Mutations in a nanobody designed against a NifU family protein

The target was a NifU family protein from an Actinomycetota bacterium, possibly a single domain of it.

Target sequence: MTPEPSPTGLDAGLDAVRVFLGPDGADVTPTGWDPASGRLALRLELAGAECPECVIPQPMLGELMLGAIAEHAPEVQGVDLDDPRETDPAFTGH

The starting binder was a nanobody of 114 residues.

Starting sequence: QVQLVESGGGLVQAEGSLRLSCLVSGDVSNEYLMGWYRQAPGKQREFVARIYSDGRTEYADSVRGRFTISKDNSKKTLYLQMGSLQPEDTAVYYCRLYASGTYWGQGTQVTVSS

Structure prediction before any mutation:
């Protein structure tokens, strides 16, 4: 099976997102792309982050990601972010 | 380019007060929020307070009611008013700006003696 082509400019967009994430040791991984809807699925990677709460909180992070990515890949209309701080019990407070 | 310079740290007795300042220099595009974080020796850096561009504020439970974050946009300065200080508040305090880029200050030491 041939993988679905990613948007042109996605790598540049992800690099722009990494400007916000890298100083905290966080990263982003694309996990899916639906060209029909323009939805890009991303996962926030926190394994390298010593202070996960230092990473930009939701919903602002998702909004910044979309803005940065759409500047380089205009076909991206929305971002679905898998943020472990909201979904993984290991990141629930105290 | 963009720089954050903290000031106002020092040595203070328990139950005392301090006000930290963070001056933002340079041209900031698309500011979203600013905040204060702290790191005590041997511990991970932790969230203290943040203020959003629309003026909303959030605080860590450990400082709620004792600390107040504020911002003077005309002076490009973020403040942290710290009251009822306890030895557990001893740490290096860092200013942070989330904008088109993200920036940290160099930190200012706060030491609370008993």
């Amino acid at each position: 099976m041939t993988p679905e082509p990613s948007p042109t400019g996605l790598d540049a967009g992800l690099d722009a997102v990494r400007v916000f994430l890298g100083p905290d040791g966080a990263d982003v991984t694309p996990t899916g792309w639906d060209p029909a809807s323009g939805r890009l699925a991303l996962r926030l990677e926190l394994a390298g982050a010593e202070c996960p709460e230092c990473v930009i909180p939701q919903p602002m992070l998702g909004e910044l990601m979309l803005g940065a990515i759409a500047e380089h890949a205009p076909e991206v209309q929305g971002v679905d972010l898998d943020d472990p701080r909201e979904t993984d019990p290991a990141f629930t407070g105290h | 380019q963009v720089q954050l310079v903290e000031s106002g740290g020092g040595l203070v007795q328990a139950e005392g007060s301090l006000r930290l300042s963070c001056l933002v220099s340079g041209d900031v595009s698309n500011e979203y929020l600013m905040g204060w974080y702290r790191q005590a020796p041997g511990k991970q850096r932790e969230f203290v307070a943040r203020i959003y561009s629309d003026g909303r504020t959030e605080y860590a439970d450990s400082v709620r009611g004792r600390f107040t974050i504020s911002k003077d946009n005309s002076k490009k300065t973020l403040y942290l008013q710290m009251g009822s200080l306890q030895p557990e508040d001893t740490a290096v305090y860092y200013c942070r700006l989330y904008a088109s880029g993200t920036y940290w200050g160099q930190g200012t030491q706060v030491t609370v003696s008993s």

The target site combined helical residues (V19, F20, P23, D24, P52 to C54, M60 and L64) with loop residues (E50, C51 and V55 to P57). Numbering runs sequentially along each chain and follows no antibody scheme. All structures and binding changes were computed, not observed. Each candidate carried mutations in the binder and was compared with the best design so far, called the reference.

The first candidate was R50K/Y98R. R50 in CDR2 had hydrogen-bonded to the backbone of target E53 and rested on P57, while Y98 in CDR3 had bonded to the backbone of target C54 and touched I56. According to the prediction, the variant bound worse than the reference. It had no reliable pose. Placing a charge beside hydrophobic target I56 may have been costly, but the mutations were not separated.

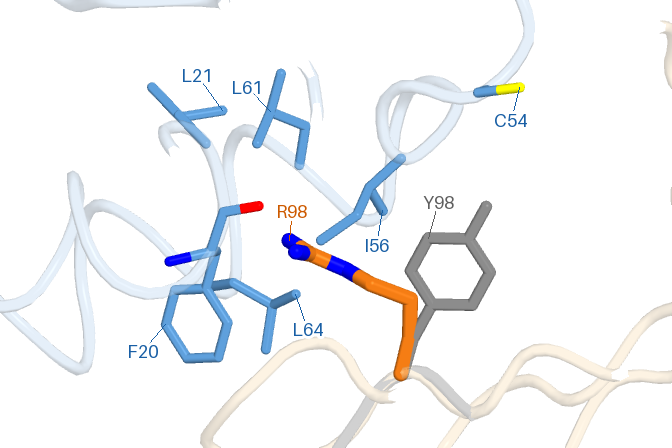
Y98R laid onto the earlier pose near target F20, C54 and I56, with the old side chain gray, the new one orange and target residues blue. The close-ups each come from a single predicted structure, whose polar contacts are dashed; some don't hold up in repeat predictions, and the text doesn't count them.

R96K/Y98I again replaced Y98, together with CDR3 residue R96, which had formed a salt bridge with target D24 and a hydrogen bond to the C54 backbone. The pair was expected to improve binding and became the reference. K96 kept both interactions, while I98 gave up the tyrosine's hydrogen bond and lay against target F20 and I56. Binder T102 also gained contact with target P23 and a bond to the F20 backbone, and binder W104 bonded to D24. The smaller side chains may have let this face settle closer.

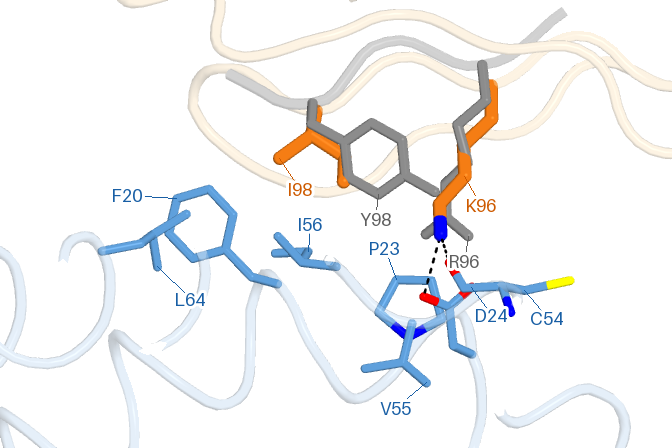
R96K/Y98I with target F20, D24, C54 and I56.

R50K/S100R combined the R50 replacement with a change at CDR3 residue S100, which had only grazed target V19 and F20. The combination was predicted to be detrimental to binding. K50 held no steady contact, and R100 merely brushed target F20 and E71. Binder L33 lost contact with target P57, and binder F47 lost its backbone bond to E53. Lysine perhaps could not replace arginine's broad, flat end against the proline.

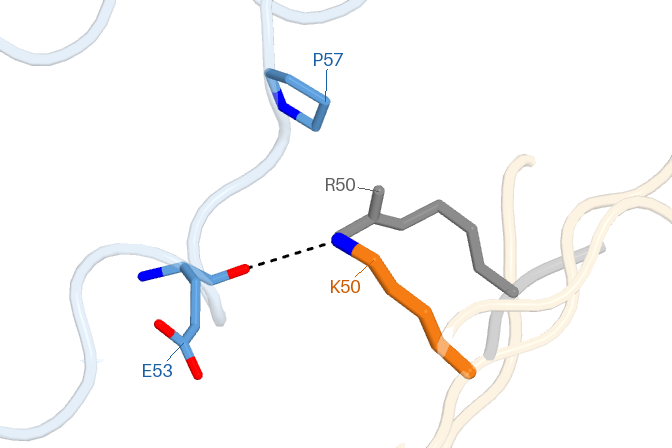
R50K with target E53 and P57.

K96M replaced the lysine that linked target D24 and the C54 backbone. By the model's reckoning, the variant was a far weaker binder than the reference. No dependable pose emerged. Methionine is similar in length but can make neither polar interaction, which suggested that the charged tip mattered.

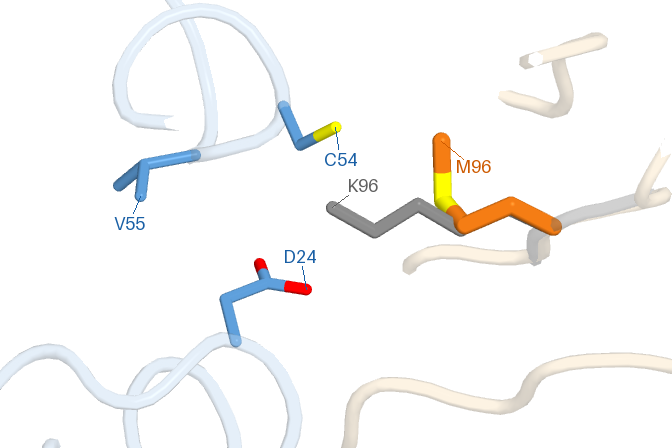
K96M laid onto the earlier pose near target D24, C54 and V55.

I98F/T102S altered two CDR3 residues on target F20, with I98 also touching I56, and T102 touching P23 and bonding to the F20 backbone. Computed affinity turned out lower. F98 retained only I56, while S102 kept its packing without the hydrogen bond. The rigid ring may have fitted between target F20 and I56 less well than isoleucine, although the serine could also have contributed.

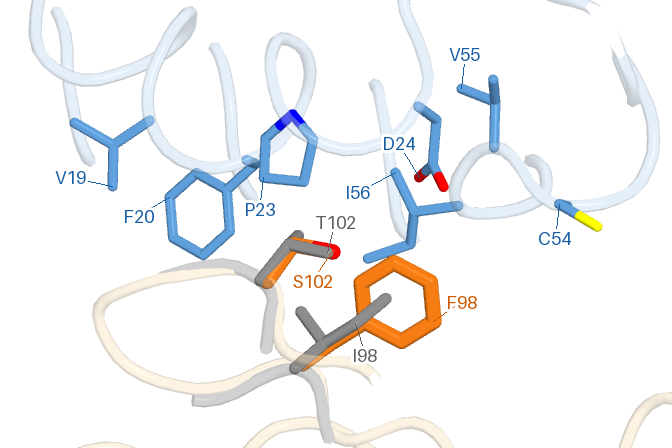
I98F/T102S with target F20, P23 and I56.

G101T added a side chain to a CDR3 glycine at the edge of target V19 and F20. In the model, the variant behaved as a severely compromised binder and could not be placed with confidence. The glycine's faint contacts did not explain this, but the loop may have needed a backbone shape that glycine adopts most easily.

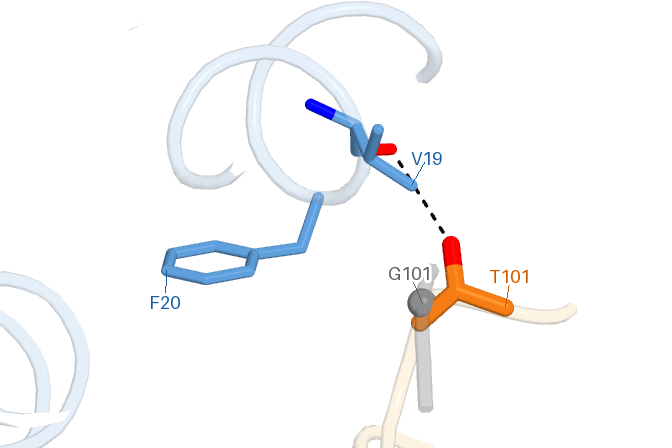
G101T with target V19 and F20.

T102P replaced the threonine lying on target F20 and P23. The prediction had this variant binding far worse than the reference, with no reliable pose. Proline restricts the backbone and lacks an amide hydrogen, so it probably distorted this stretch of CDR3.

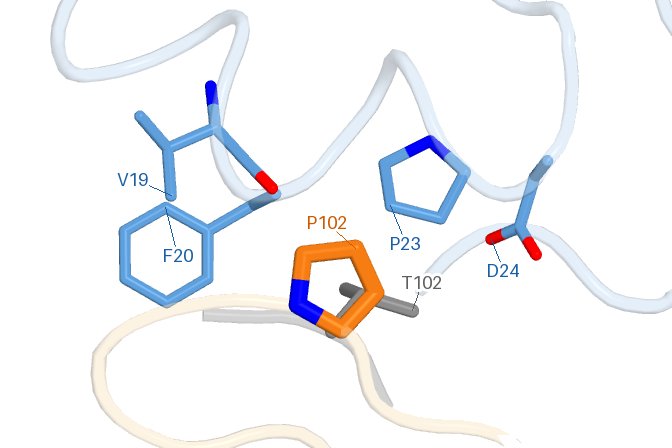
T102P laid onto the earlier pose near target F20 and P23.

T102A shortened the same threonine, removing its hydroxyl and a methyl group. It was expected to strengthen binding and was carried forward. A102 still touched target F20 and P23, although the hydrogen bond to the F20 backbone was gone. That bond was apparently dispensable, and a small nonpolar group seemed to suit the two rings.

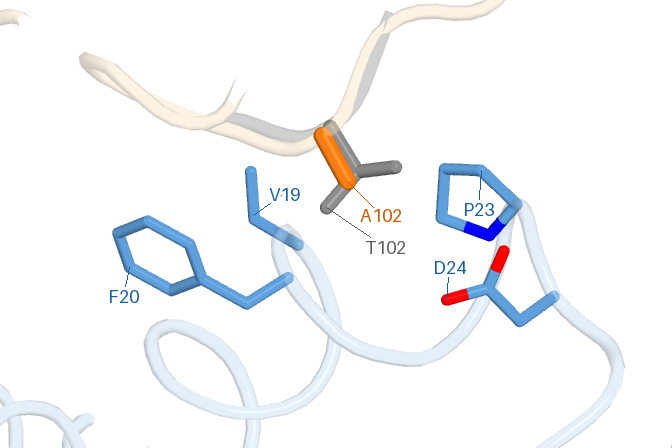
T102A with target F20 and P23.

K96R/S100D restored the original arginine opposite target D24 and C54 and put an acid in place of the serine skirting target V19 and F20. The pair was predicted to be highly detrimental, and the pose became uncertain. Aspartate may have been unwelcome near this hydrophobic patch on an acidic target, but its effect was not isolated.

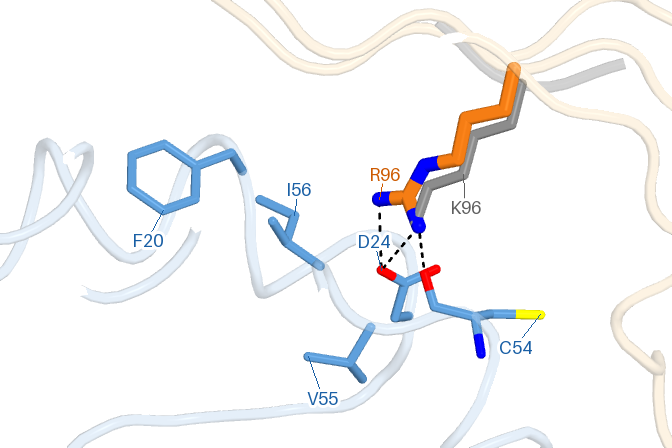
K96R with target F20, D24 and C54.

K96R was then tested alone, replacing the lysine bonded to target D24 and C54. The model rated it a much weaker binder than the reference. Arginine kept both interactions, yet binder A102 lost contact with target P23. The bulkier group plausibly held CDR3 away from the helix, so a salt bridge alone did not appear sufficient.

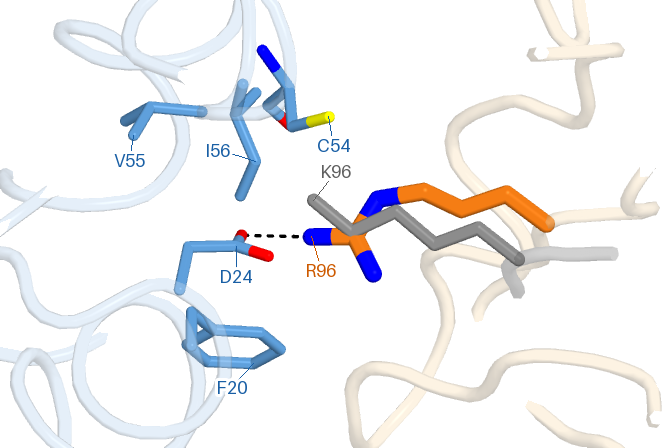
K96R with target D24, C54 and I56.

Y32V/L33V shrank two CDR1 residues that lay on target M60, with Y32 also reaching L64. Predicted affinity fell. V32 kept both contacts, V33 shifted from M60 to I56, and binder Y37 gained a hydrogen bond to the target C54 backbone. The shorter side chains may have covered the hydrophobic surface less fully, at a cost the new bond did not offset.

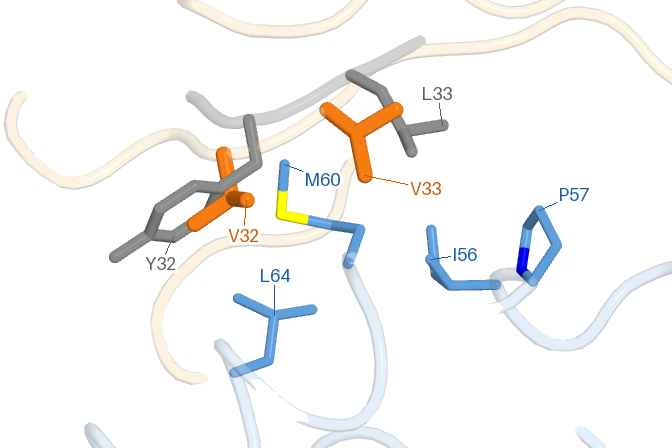
Y32V/L33V with target I56, M60 and L64.

Y32M/R50K replaced the tyrosine on target M60 and L64 and the arginine that now touched only target P57. The variant behaved in the model as a greatly impaired binder and lacked a credible pose. Every candidate containing R50K had fared worse, which cast suspicion on it, although it was never tested alone.

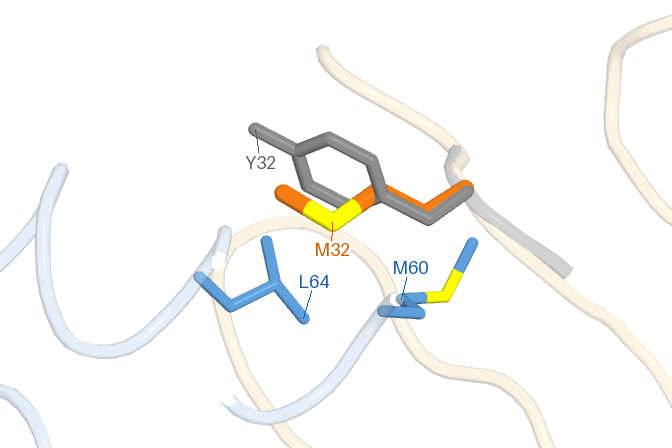
Y32M laid onto the earlier pose near target M60 and L64.

I98M/G101S changed the isoleucine against target F20 and I56 and the glycine near V19 and F20. According to the prediction, it bound far worse than the reference, with no settled pose. Losing the glycine might have sufficed, as with G101T, though flexible methionine may also have packed less snugly.

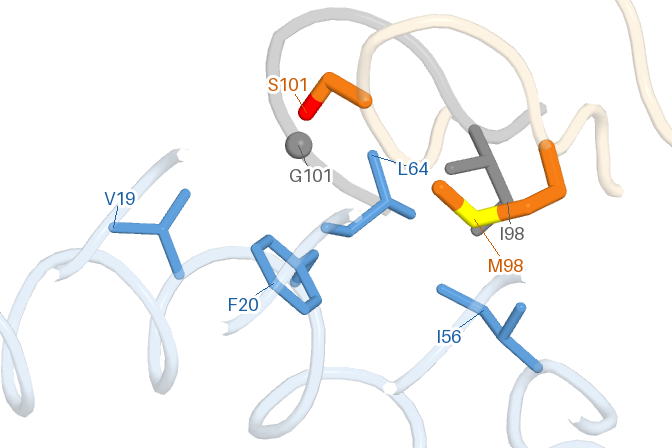
I98M/G101S with target V19, F20 and I56.

L33W/A102V enlarged the leucine on target M60 and the alanine on target F20 and P23. The pair was expected to weaken binding sharply, and no trustworthy pose was found. Crowding at either position was possible. Valine is about the size of the threonine tolerated earlier, so the tryptophan may have contributed substantially.

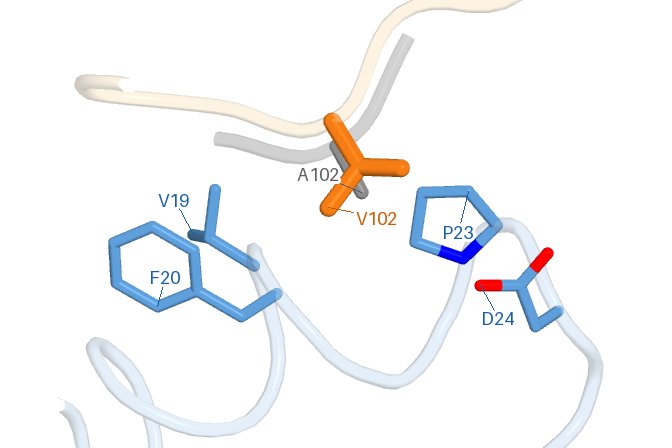
A102V with target F20 and P23.

Y52F/G101Y removed the hydroxyl from a CDR2 tyrosine on target M60 and put a ring on the glycine beside target V19 and F20. This was predicted to be very harmful to binding, and the placement was unreliable. Given the other results at G101, that mutation was the likelier cause, leaving the effect of Y52F unresolved.

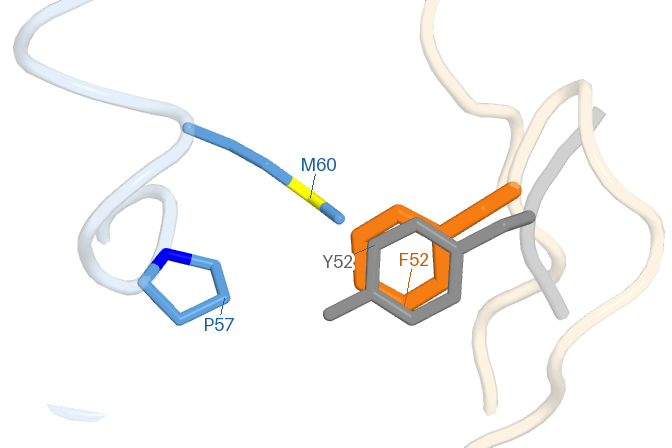
Y52F with target P57 and M60.

E31M/T57I made two binder residues, in CDR1 and CDR2 respectively, hydrophobic; neither had steadily touched the target. By the model's reckoning, the variant was a stronger binder, and it became the reference. Neither new residue made a steady contact, and binder Y32 lost its contacts with target M60 and L64. The contacts therefore did not explain the gain, though removing a negative charge may have helped against an acidic target.

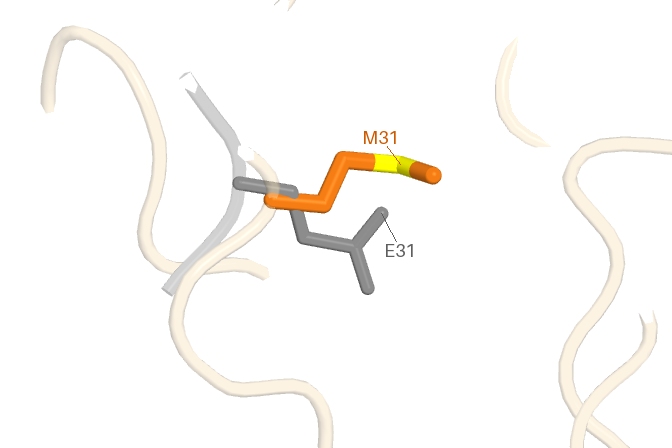
E31M, with no target residue close enough to be drawn.

A102F placed an aromatic ring where alanine had met target F20 and P23. Computed affinity turned out much lower, and no convincing pose remained. The space that suited alanine was probably too shallow for phenylalanine.

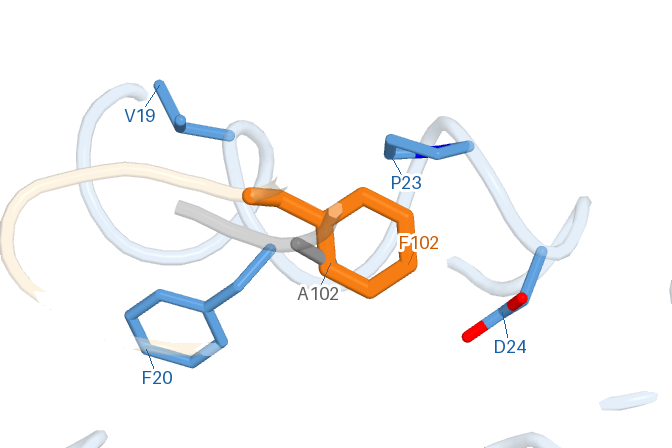
A102F with target F20 and P23.

The best design overall carried E31M/T57I/R96K/Y98I/T102A. It had a confidently modelled interface and was predicted to bind far better than the starting nanobody.

Final sequence: QVQLVESGGGLVQAEGSLRLSCLVSGDVSNMYLMGWYRQAPGKQREFVARIYSDGRIEYADSVRGRFTISKDNSKKTLYLQMGSLQPEDTAVYYCKLIASGAYWGQGTQVTVSS

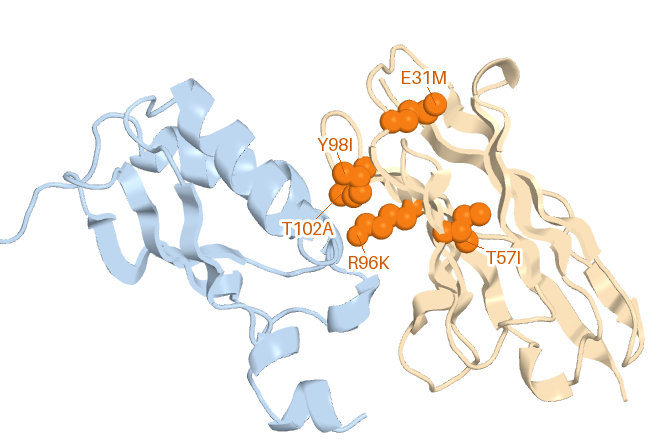
The final complex, with the target pale blue, the binder pale orange and side chains that differ from the start shown as orange spheres.

Overall, the predictions favored a compact CDR3: lysine at 96 to bridge target D24 and the C54 backbone, isoleucine at 98 against target F20 and I56, glycine at 101, and alanine at 102 against target F20 and P23. Around it, the best design kept binder L33, R50 and Y52 over target P57 and M60. Its framework residues Y37, Q44, R45, F47 and W104, which were never varied, engaged the target's E50 to C54 stretch, with W104 also reaching P23 and D24. The predictions argued against methionine or arginine at 96, added side chains at 101, and proline or a bulky ring at 102. Less certainly, because they were tested only in pairs, they also disfavored lysine at 50 and resizing L33.